Antibody mutations against a Chloroflexota ATPase domain

The binder, an antibody Fv, covers a stretch of helix and the neighbouring strand on a histidine kinase/HSP90-like ATPase domain-containing protein from Chloroflexota. All structures and binding effects here are predicted by computer rather than measured in a laboratory.

Target sequence: MSDVIELRVPPKLEHQSVARAAIGVIAGGLSFNYDEIIQLRVAVSEAFEIMLRRVERTSPESAPTEVIIRFKTDTDSIEVLIPGWPSIAGYVASEEEAESQALLESLMDEIMLDGGNEGEPVVRMLKRKEALDD

Starting binder: VH: EVQLQQSGAELVRAGSSVKMSCKASGYKFTIGPINWVKQRPGQGLEWIGYIFSPLNLKKYNEKFKGKTTLTVDKSSSTAYMQLRSLTSEDSAVYFCARPDPSKPGSGFAYWGQGTTLTVSS VL: DISMTQGTSSLSARLGDRVTISCRASQDIYDRLNWYQQKPDGTVSLLIYYASNLQSGVPSRFSGSGSGTDYSLTISTLEQEDIATYFCQQSLTIPRTFGGGTKLEIK

In silico complex, binder last:
Amino acid sequence: MSDVIELRVPPKLEHQSVARAAIGVIAGGLSFNYDEIIQLRVAVSEAFEIMLRRVERTSPESAPTEVIIRFKTDTDSIEVLIPGWPSIAGYVASEEEAESQALLESLMDEIMLDGGNEGEPVVRMLKRKEALDD
Amino acid sequence: EVQLQQSGAELVRAGSSVKMSCKASGYKFTIGPINWVKQRPGQGLEWIGYIFSPLNLKKYNEKFKGKTTLTVDKSSSTAYMQLRSLTSEDSAVYFCARPDPSKPGSGFAYWGQGTTLTVSS
Amino acid sequence: DISMTQGTSSLSARLGDRVTISCRASQDIYDRLNWYQQKPDGTVSLLIYYASNLQSGVPSRFSGSGSGTDYSLTISTLEQEDIATYFCQQSLTIPRTFGGGTKLEIK
Repeated sequence: MSDVIELRVPPKLEHQSVARAAIGVIAGGLSFNYDEIIQLRVAVSEAFEIMLRRVERTSPESAPTEVIIRFKTDTDSIEVLIPGWPSIAGYVASEEEAESQALLESLMDEIMLDGGNEGEPVVRMLKRKEALDD
Repeated sequence: EVQLQQSGAELVRAGSSVKMSCKASGYKFTIGPINWVKQRPGQGLEWIGYIFSPLNLKKYNEKFKGKTTLTVDKSSSTAYMQLRSLTSEDSAVYFCARPDPSKPGSGFAYWGQGTTLTVSS
Repeated sequence: DISMTQGTSSLSARLGDRVTISCRASQDIYDRLNWYQQKPDGTVSLLIYYASNLQSGVPSRFSGSGSGTDYSLTISTLEQEDIATYFCQQSLTIPRTFGGGTKLEIK
């Protein structure tokens, strides 16, 4: 991985557009095509909503004050990671998250949506640039 | 009940094209991709690719790029696969399959019955 | 691409035997491993998903186990209807890839 870019925002829906803008700029700089950039923007938006729902289910005294999104890049791929927090350890994913996972699986080349362990990502997504057709 | 019904067997000449169908019923067509799988006689299963209807999003196994075109007709809940420049290597049974969108990380929970393609010289 | 290897292409066992079919991935697939059964008439159905979860309607004599790169499908008590070819498949990344299959016969 050649670069790591980290975004930290409060867990509020109004900041979803910041995350979406960040992935758009990063993917454009790596020459992903238009469709791939749209897919990445949709995926990051969906992942952010998953995190908002998980924060809402956490007791206020234990809820995180920020959502962290890491973008790991190389010449032909972007990996997106969202770490968990201590009070989310052992979280059991809801049925509405199953639909989100189905969408993300269609958009991304790899997806892991985990229940979360302290210090480990609860969302991991990978997208590779498509090879040009001959 | 969720069902994937595929079009019937095809006998076609080498060099031509064929288009086969996979009609979904029993749940929302737009939730999750339709995958296609090839099986040559007496051999294993090969993933061809998928199409995700809401975004017209297609992903192909590199081996099948240039050979295969995936499309969808949302109004009839039908996915299509076209194979072009047919050779004897394309003679196989072709399945459509899809995951259960209510079970994250699930495999292909639903399979069509398969379409047998025979390519003659 | 992640290659999937089933070390045994054909297996014979007696009714009532405990049968285990193995599958190895070329890299860690984090339990994203599915098992399929293909009956002699060509019908394919899902048996096990996410390494160890039993699909609805599948008899409890089937079970899946393993982690990392090594996975197994077990039939605790072999029955006549279990004559089929069994395929493993990784669902971590695209392209999705299948093992070569293990044909199970009754001797």

Residues are numbered sequentially along each chain, not by an antibody scheme. Those marked heavy or light belong to the binder, and all others to the target. Each mutant is made from the reference and compared with it, beginning with the starting binder.

1. Do heavy Y50->T, heavy L55->R and light I94->D raise, lower or preserve predicted binding? They lower it sharply. In the reference, heavy Y50 hydrogen-bonds to the backbone of S106, heavy L55 grazes L107, and light I94 pairs backbones with D109. The mutant has no reliable modelled placement. Threonine may be too short to reach S106, and an aspartate beside D109 may be repelled.

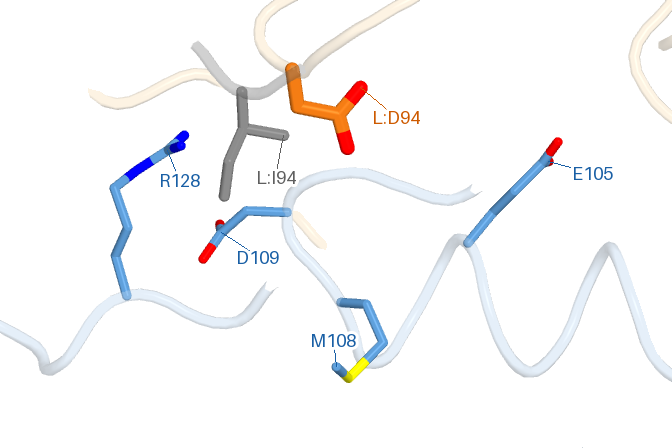
Light I94->D near target E105, M108, D109 and R128, with the old side chain gray, the new one orange and target residues blue. Throughout, dashed lines are the polar contacts of just the one model drawn; the text counts only contacts that most of the models share.

2. How do heavy Y50->R, F52->T and L57->F alter the modelled interaction? They leave it about the same, and the reference stays. Heavy R50 replaces the hydrogen bond to S106 with bonds to the backbone of E105 and M108. Heavy T52 keeps S106 but loses L103, while heavy F57 keeps L107 and trades S106 for Q39. These gains and losses may cancel.

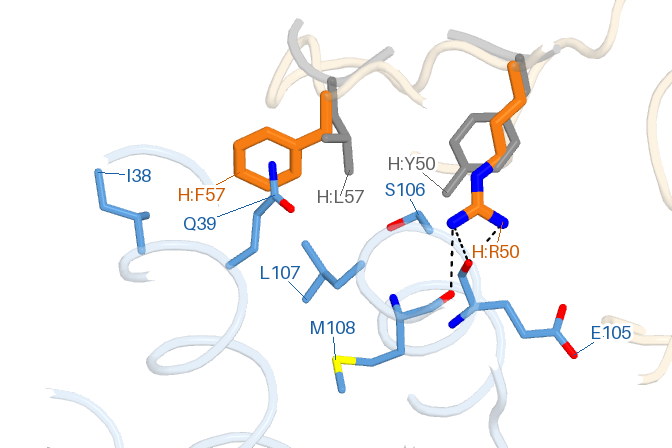
Heavy Y50->R and L57->F near target Q39, E105, S106, L107 and M108.

3. Is the mutant with heavy F52->S, heavy S102->I and light R32->F a predicted improvement on the reference? No, it is a large step backward. In the reference, heavy F52 rests against L103 and S106, heavy S102 brushes A98, and light R32 lies against M112. The mutant cannot be positioned with confidence, so there are no new contacts to explain the loss.

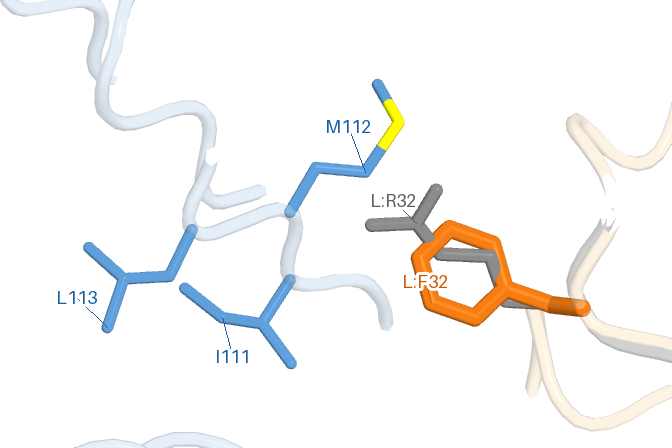
Light R32->F, overlaid on the reference pose, near target I111, M112 and L113.

4. Is predicted binding preserved, improved or reduced following heavy P101->L, heavy S102->Q and light I94->E? Greatly reduced. Heavy P101 and S102, in CDR-H3, originally just skim the helix around A98. No dependable pose emerges, but this second loss with an acid at light 94 hints that negative charge is unwelcome beside D109.

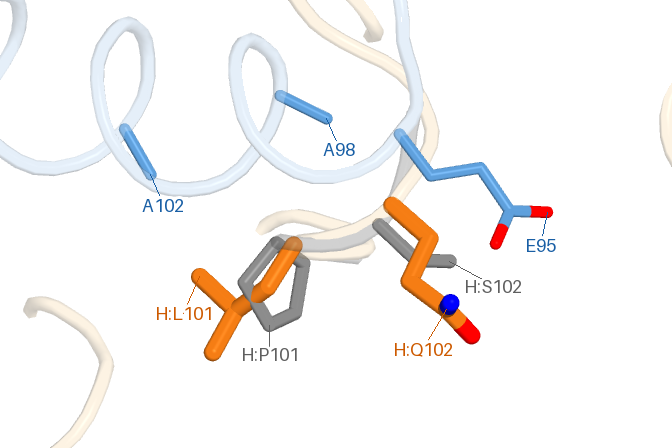
Heavy S102->Q and P101->L, overlaid on the reference pose, near target E95, A98 and A102.

5. Do heavy L57->K, heavy P101->N and light Y30->R raise, lower or preserve expected binding? They lower it greatly. Heavy L57 originally covers S106 and L107, heavy P101 grazes A98 and A102, and light Y30 lies against M112. Putting charges against leucine and methionine could be costly, though the mutant's placement is too uncertain to confirm this.

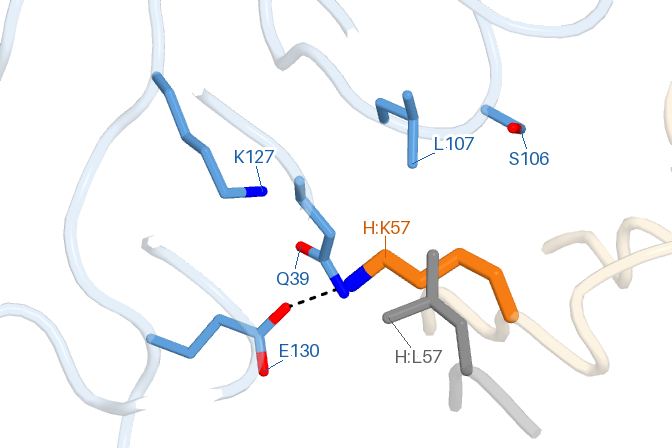
Heavy L57->K near target Q39, S106 and L107.

6. How do heavy G105->L, light Y30->L and light L92->Y alter the predicted interaction? It is essentially unaltered, and the reference stays. Heavy L105 gives up a backbone hydrogen bond to E105 but nestles against Q101, E105 and L113. Light Y92 shifts from M112 to E110 and hydrogen-bonds to R124, while light L30 scarcely reaches M112. Weaker cover of the methionine may offset the new contacts.

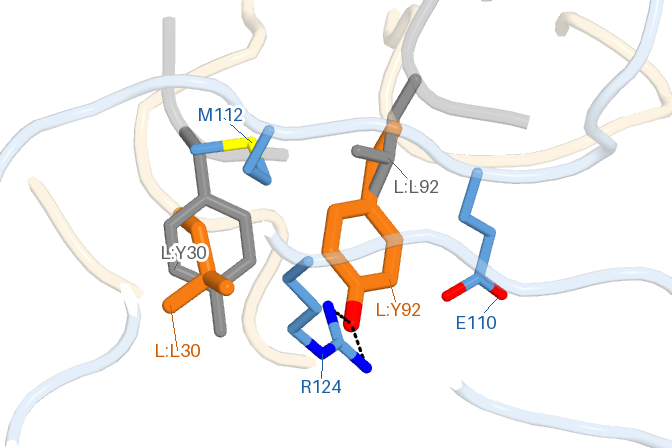
Light L92->Y and Y30->L near target E110, M112 and R124.

7. Is the mutant with heavy Y50->K, K59->I and K103->M a predicted improvement? No, it falls far behind. Heavy K50 hydrogen-bonds to the backbone of E105 instead of S106, and heavy I59 cannot make the lysine's salt bridge to D109. Heavy 103 has no lasting contact before or after. Since mutant 2 tolerates a positive charge at heavy 50, the lost bridge is the likelier cause.

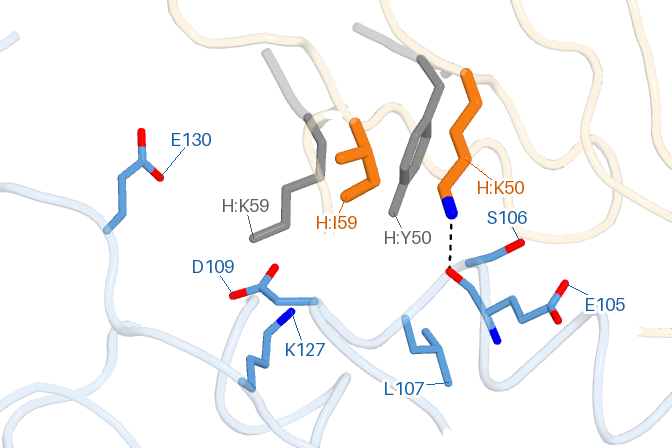
Heavy Y50->K and K59->I near target E105, S106 and D109.

8. Is modelled binding preserved, improved or reduced following heavy P99->K, light T93->S and light I94->K? Improved, and this mutant becomes the reference. Heavy K99 reaches E105, where proline made no stable contact. Light S93 retains threonine's hydrogen bonds to E110 and R128. Light K94 keeps the backbone pairing with D109 and adds hydrogen bonds to the backbone of E105 and M108. Both lysines plausibly suit this acidic region, where the helix ends in exposed carbonyl groups.

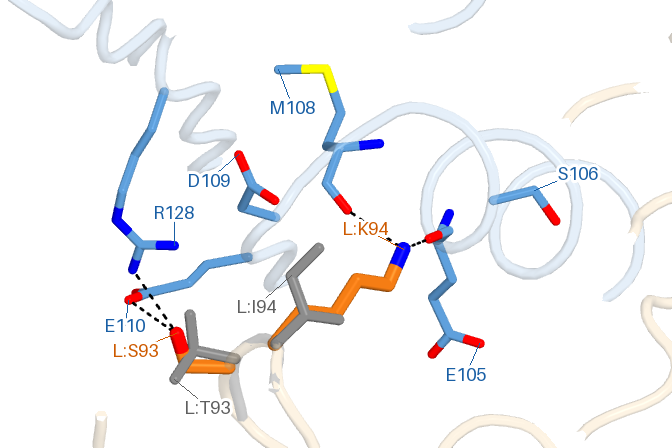
Light I94->K and T93->S near target E105, M108, D109, E110 and R128.

9. Do heavy G105->R, light S93->R and light K94->Q raise, lower or preserve predicted binding? They lower it steeply, and no trustworthy pose remains. Heavy G105 only grazes E105 in the reference, but the two light residues hold a hydrogen-bond network. Glutamine removes the charge near D109, and arginine at light 93 may be repelled by R128.

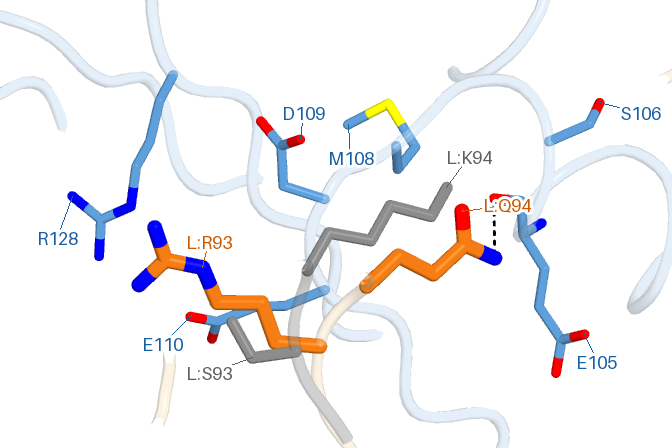
Light K94->Q and S93->R near target E105, M108, D109, E110 and R128.

10. How do heavy S106->G, light L92->F and light K94->I alter the computed interaction? It is diminished. Heavy 106 has no persistent contact either way, and light F92 touches E110 and M112 just as leucine does. Light I94 keeps its backbone bonds but loses the lysine's bonds to E105 and M108, the most evident explanation for the decline.

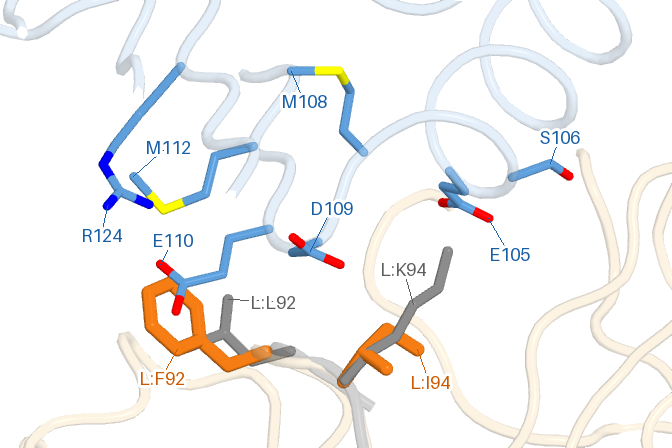
Light K94->I and L92->F near target E105, M108, D109, E110 and M112.

11. Is the mutant with heavy Y50->W, heavy K99->R and light Y30->R a predicted improvement? No, it is a step backward. Heavy R99 gains a salt bridge to E105, but heavy W50 loses tyrosine's hydrogen bond to S106. Light R30 still touches M112 while bringing its charge close to R124. The bridge from heavy K65 to E130 also disappears, and together these costs seem to outweigh the gain.

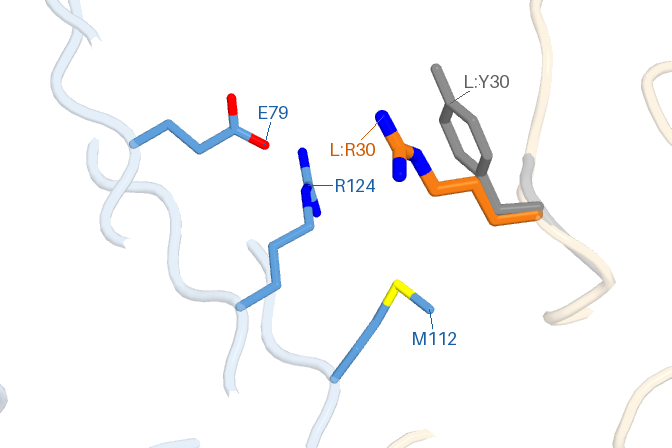
Light Y30->R, with the reference binder overlaid on the new pose, near target M112 and R124.

12. Is expected binding preserved, improved or reduced following heavy G105->N, light L92->K and light S93->R? Strongly reduced. Heavy N105 makes only glancing contacts, and light K92 gains a salt bridge to E110. Light R93, however, loses serine's hydrogen bonds to E110 and R128 and sits close to the positive charge of R128. As in mutant 9, arginine looks ill suited here.

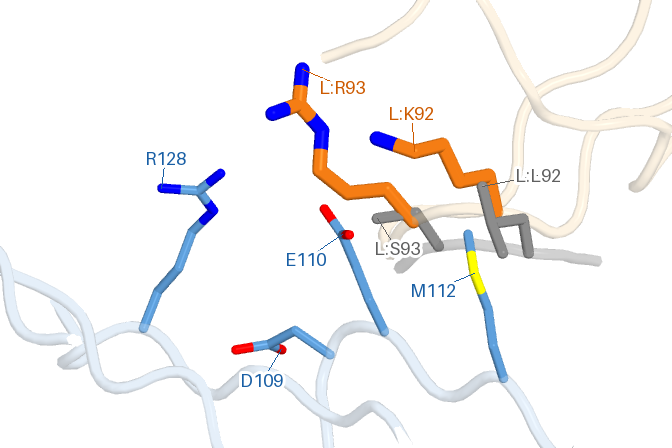
Light S93->R and L92->K near target E110, M112 and R128.

13. Do heavy P101->I, heavy G105->N and light L92->F raise, lower or preserve predicted binding? They raise it, giving a new reference. Heavy I101 settles against A102, where proline only brushed A98. Heavy N105 hydrogen-bonds to Q101, and light F92 maintains contact with E110 and M112. Elsewhere, light Y50 gains a hydrogen bond to D114. A closer fit of CDR-H3 may help, but the last two mutations also appear in weaker mutants, so context evidently matters.

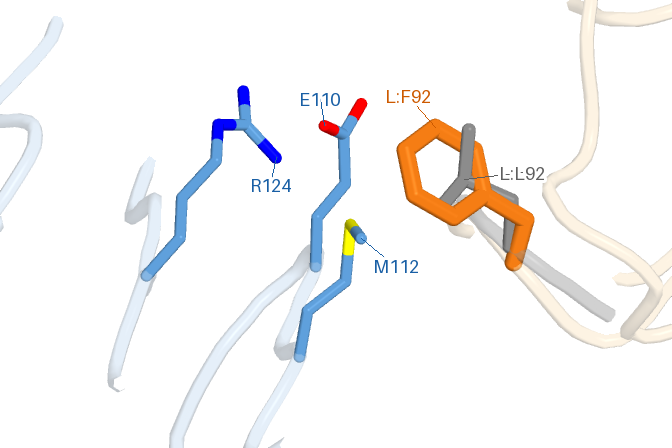
Light L92->F near target E110, M112 and R124.

14. How do heavy G32->V, F52->L and L57->V alter the modelled interaction? It is enhanced, and all three are kept. Their own contacts are modest: heavy V32 newly grazes A102, heavy L52 skims S106 but no longer L103, and heavy V57 keeps Q39 while losing S106 and L107. The gains appear nearby, as heavy L55 meets V42 and hydrogen-bonds through its backbone to Q39, and heavy N56 bonds to D35. Smaller side chains may let CDR-H2 settle against this second helix.

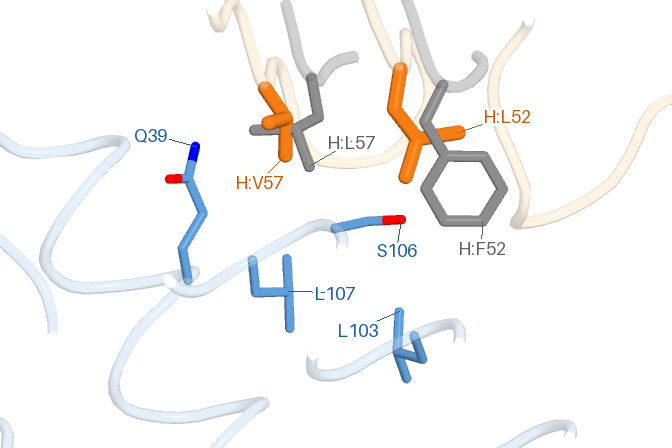
Heavy L57->V and F52->L near target Q39, L103, S106 and L107.

Mutant 14 is the best design overall. It combines the mutations of mutants 8, 13 and 14, has a confidently modelled interface, and is predicted to bind far better than the starting binder.

Final binder: VH: EVQLQQSGAELVRAGSSVKMSCKASGYKFTIVPINWVKQRPGQGLEWIGYILSPLNVKKYNEKFKGKTTLTVDKSSSTAYMQLRSLTSEDSAVYFCARKDISKPNSGFAYWGQGTTLTVSS VL: DISMTQGTSSLSARLGDRVTISCRASQDIYDRLNWYQQKPDGTVSLLIYYASNLQSGVPSRFSGSGSGTDYSLTISTLEQEDIATYFCQQSFSKPRTFGGGTKLEIK

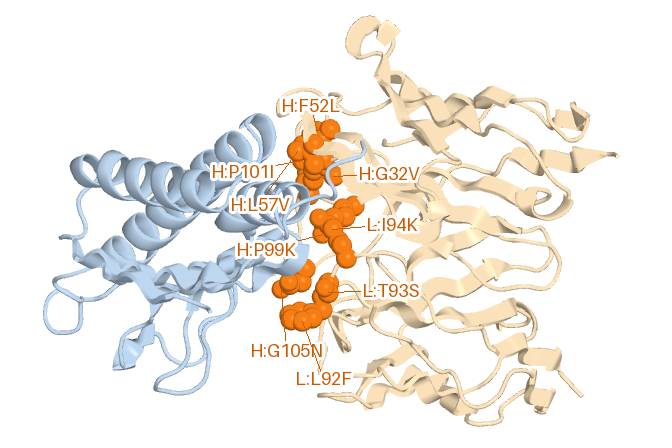
The whole final complex, with the target pale blue, the binder pale orange and side chains that differ from the start as orange spheres.

What does this target want from a binder? Since mutations always come in groups, each position's role is an inference. The predictions favor positive charges aimed at its acidic residues: heavy K99 at E105, heavy K59 at D109 and E130, heavy K65 at E130, heavy K103 at E95 and light R32 at D114. They also favor lysine at light 94, bonding to the backbone of E105 and M108, and a small hydroxyl side chain at light 93, between E110 and R128.

Hydrogen-bonding side chains suit heavy 50 near S106, heavy 56 at D35 and heavy 105 at Q101. Nonpolar or aromatic ones suit light 30 and 92 over M112, heavy 101 against A102, and heavy 55 against V42 and L107, with compact neighbours at heavy 52 and 57. The predictions weigh against acids at light 94, losing the lysine at heavy 59, and arginine at light 30 or 93, where it faces the target's own arginines.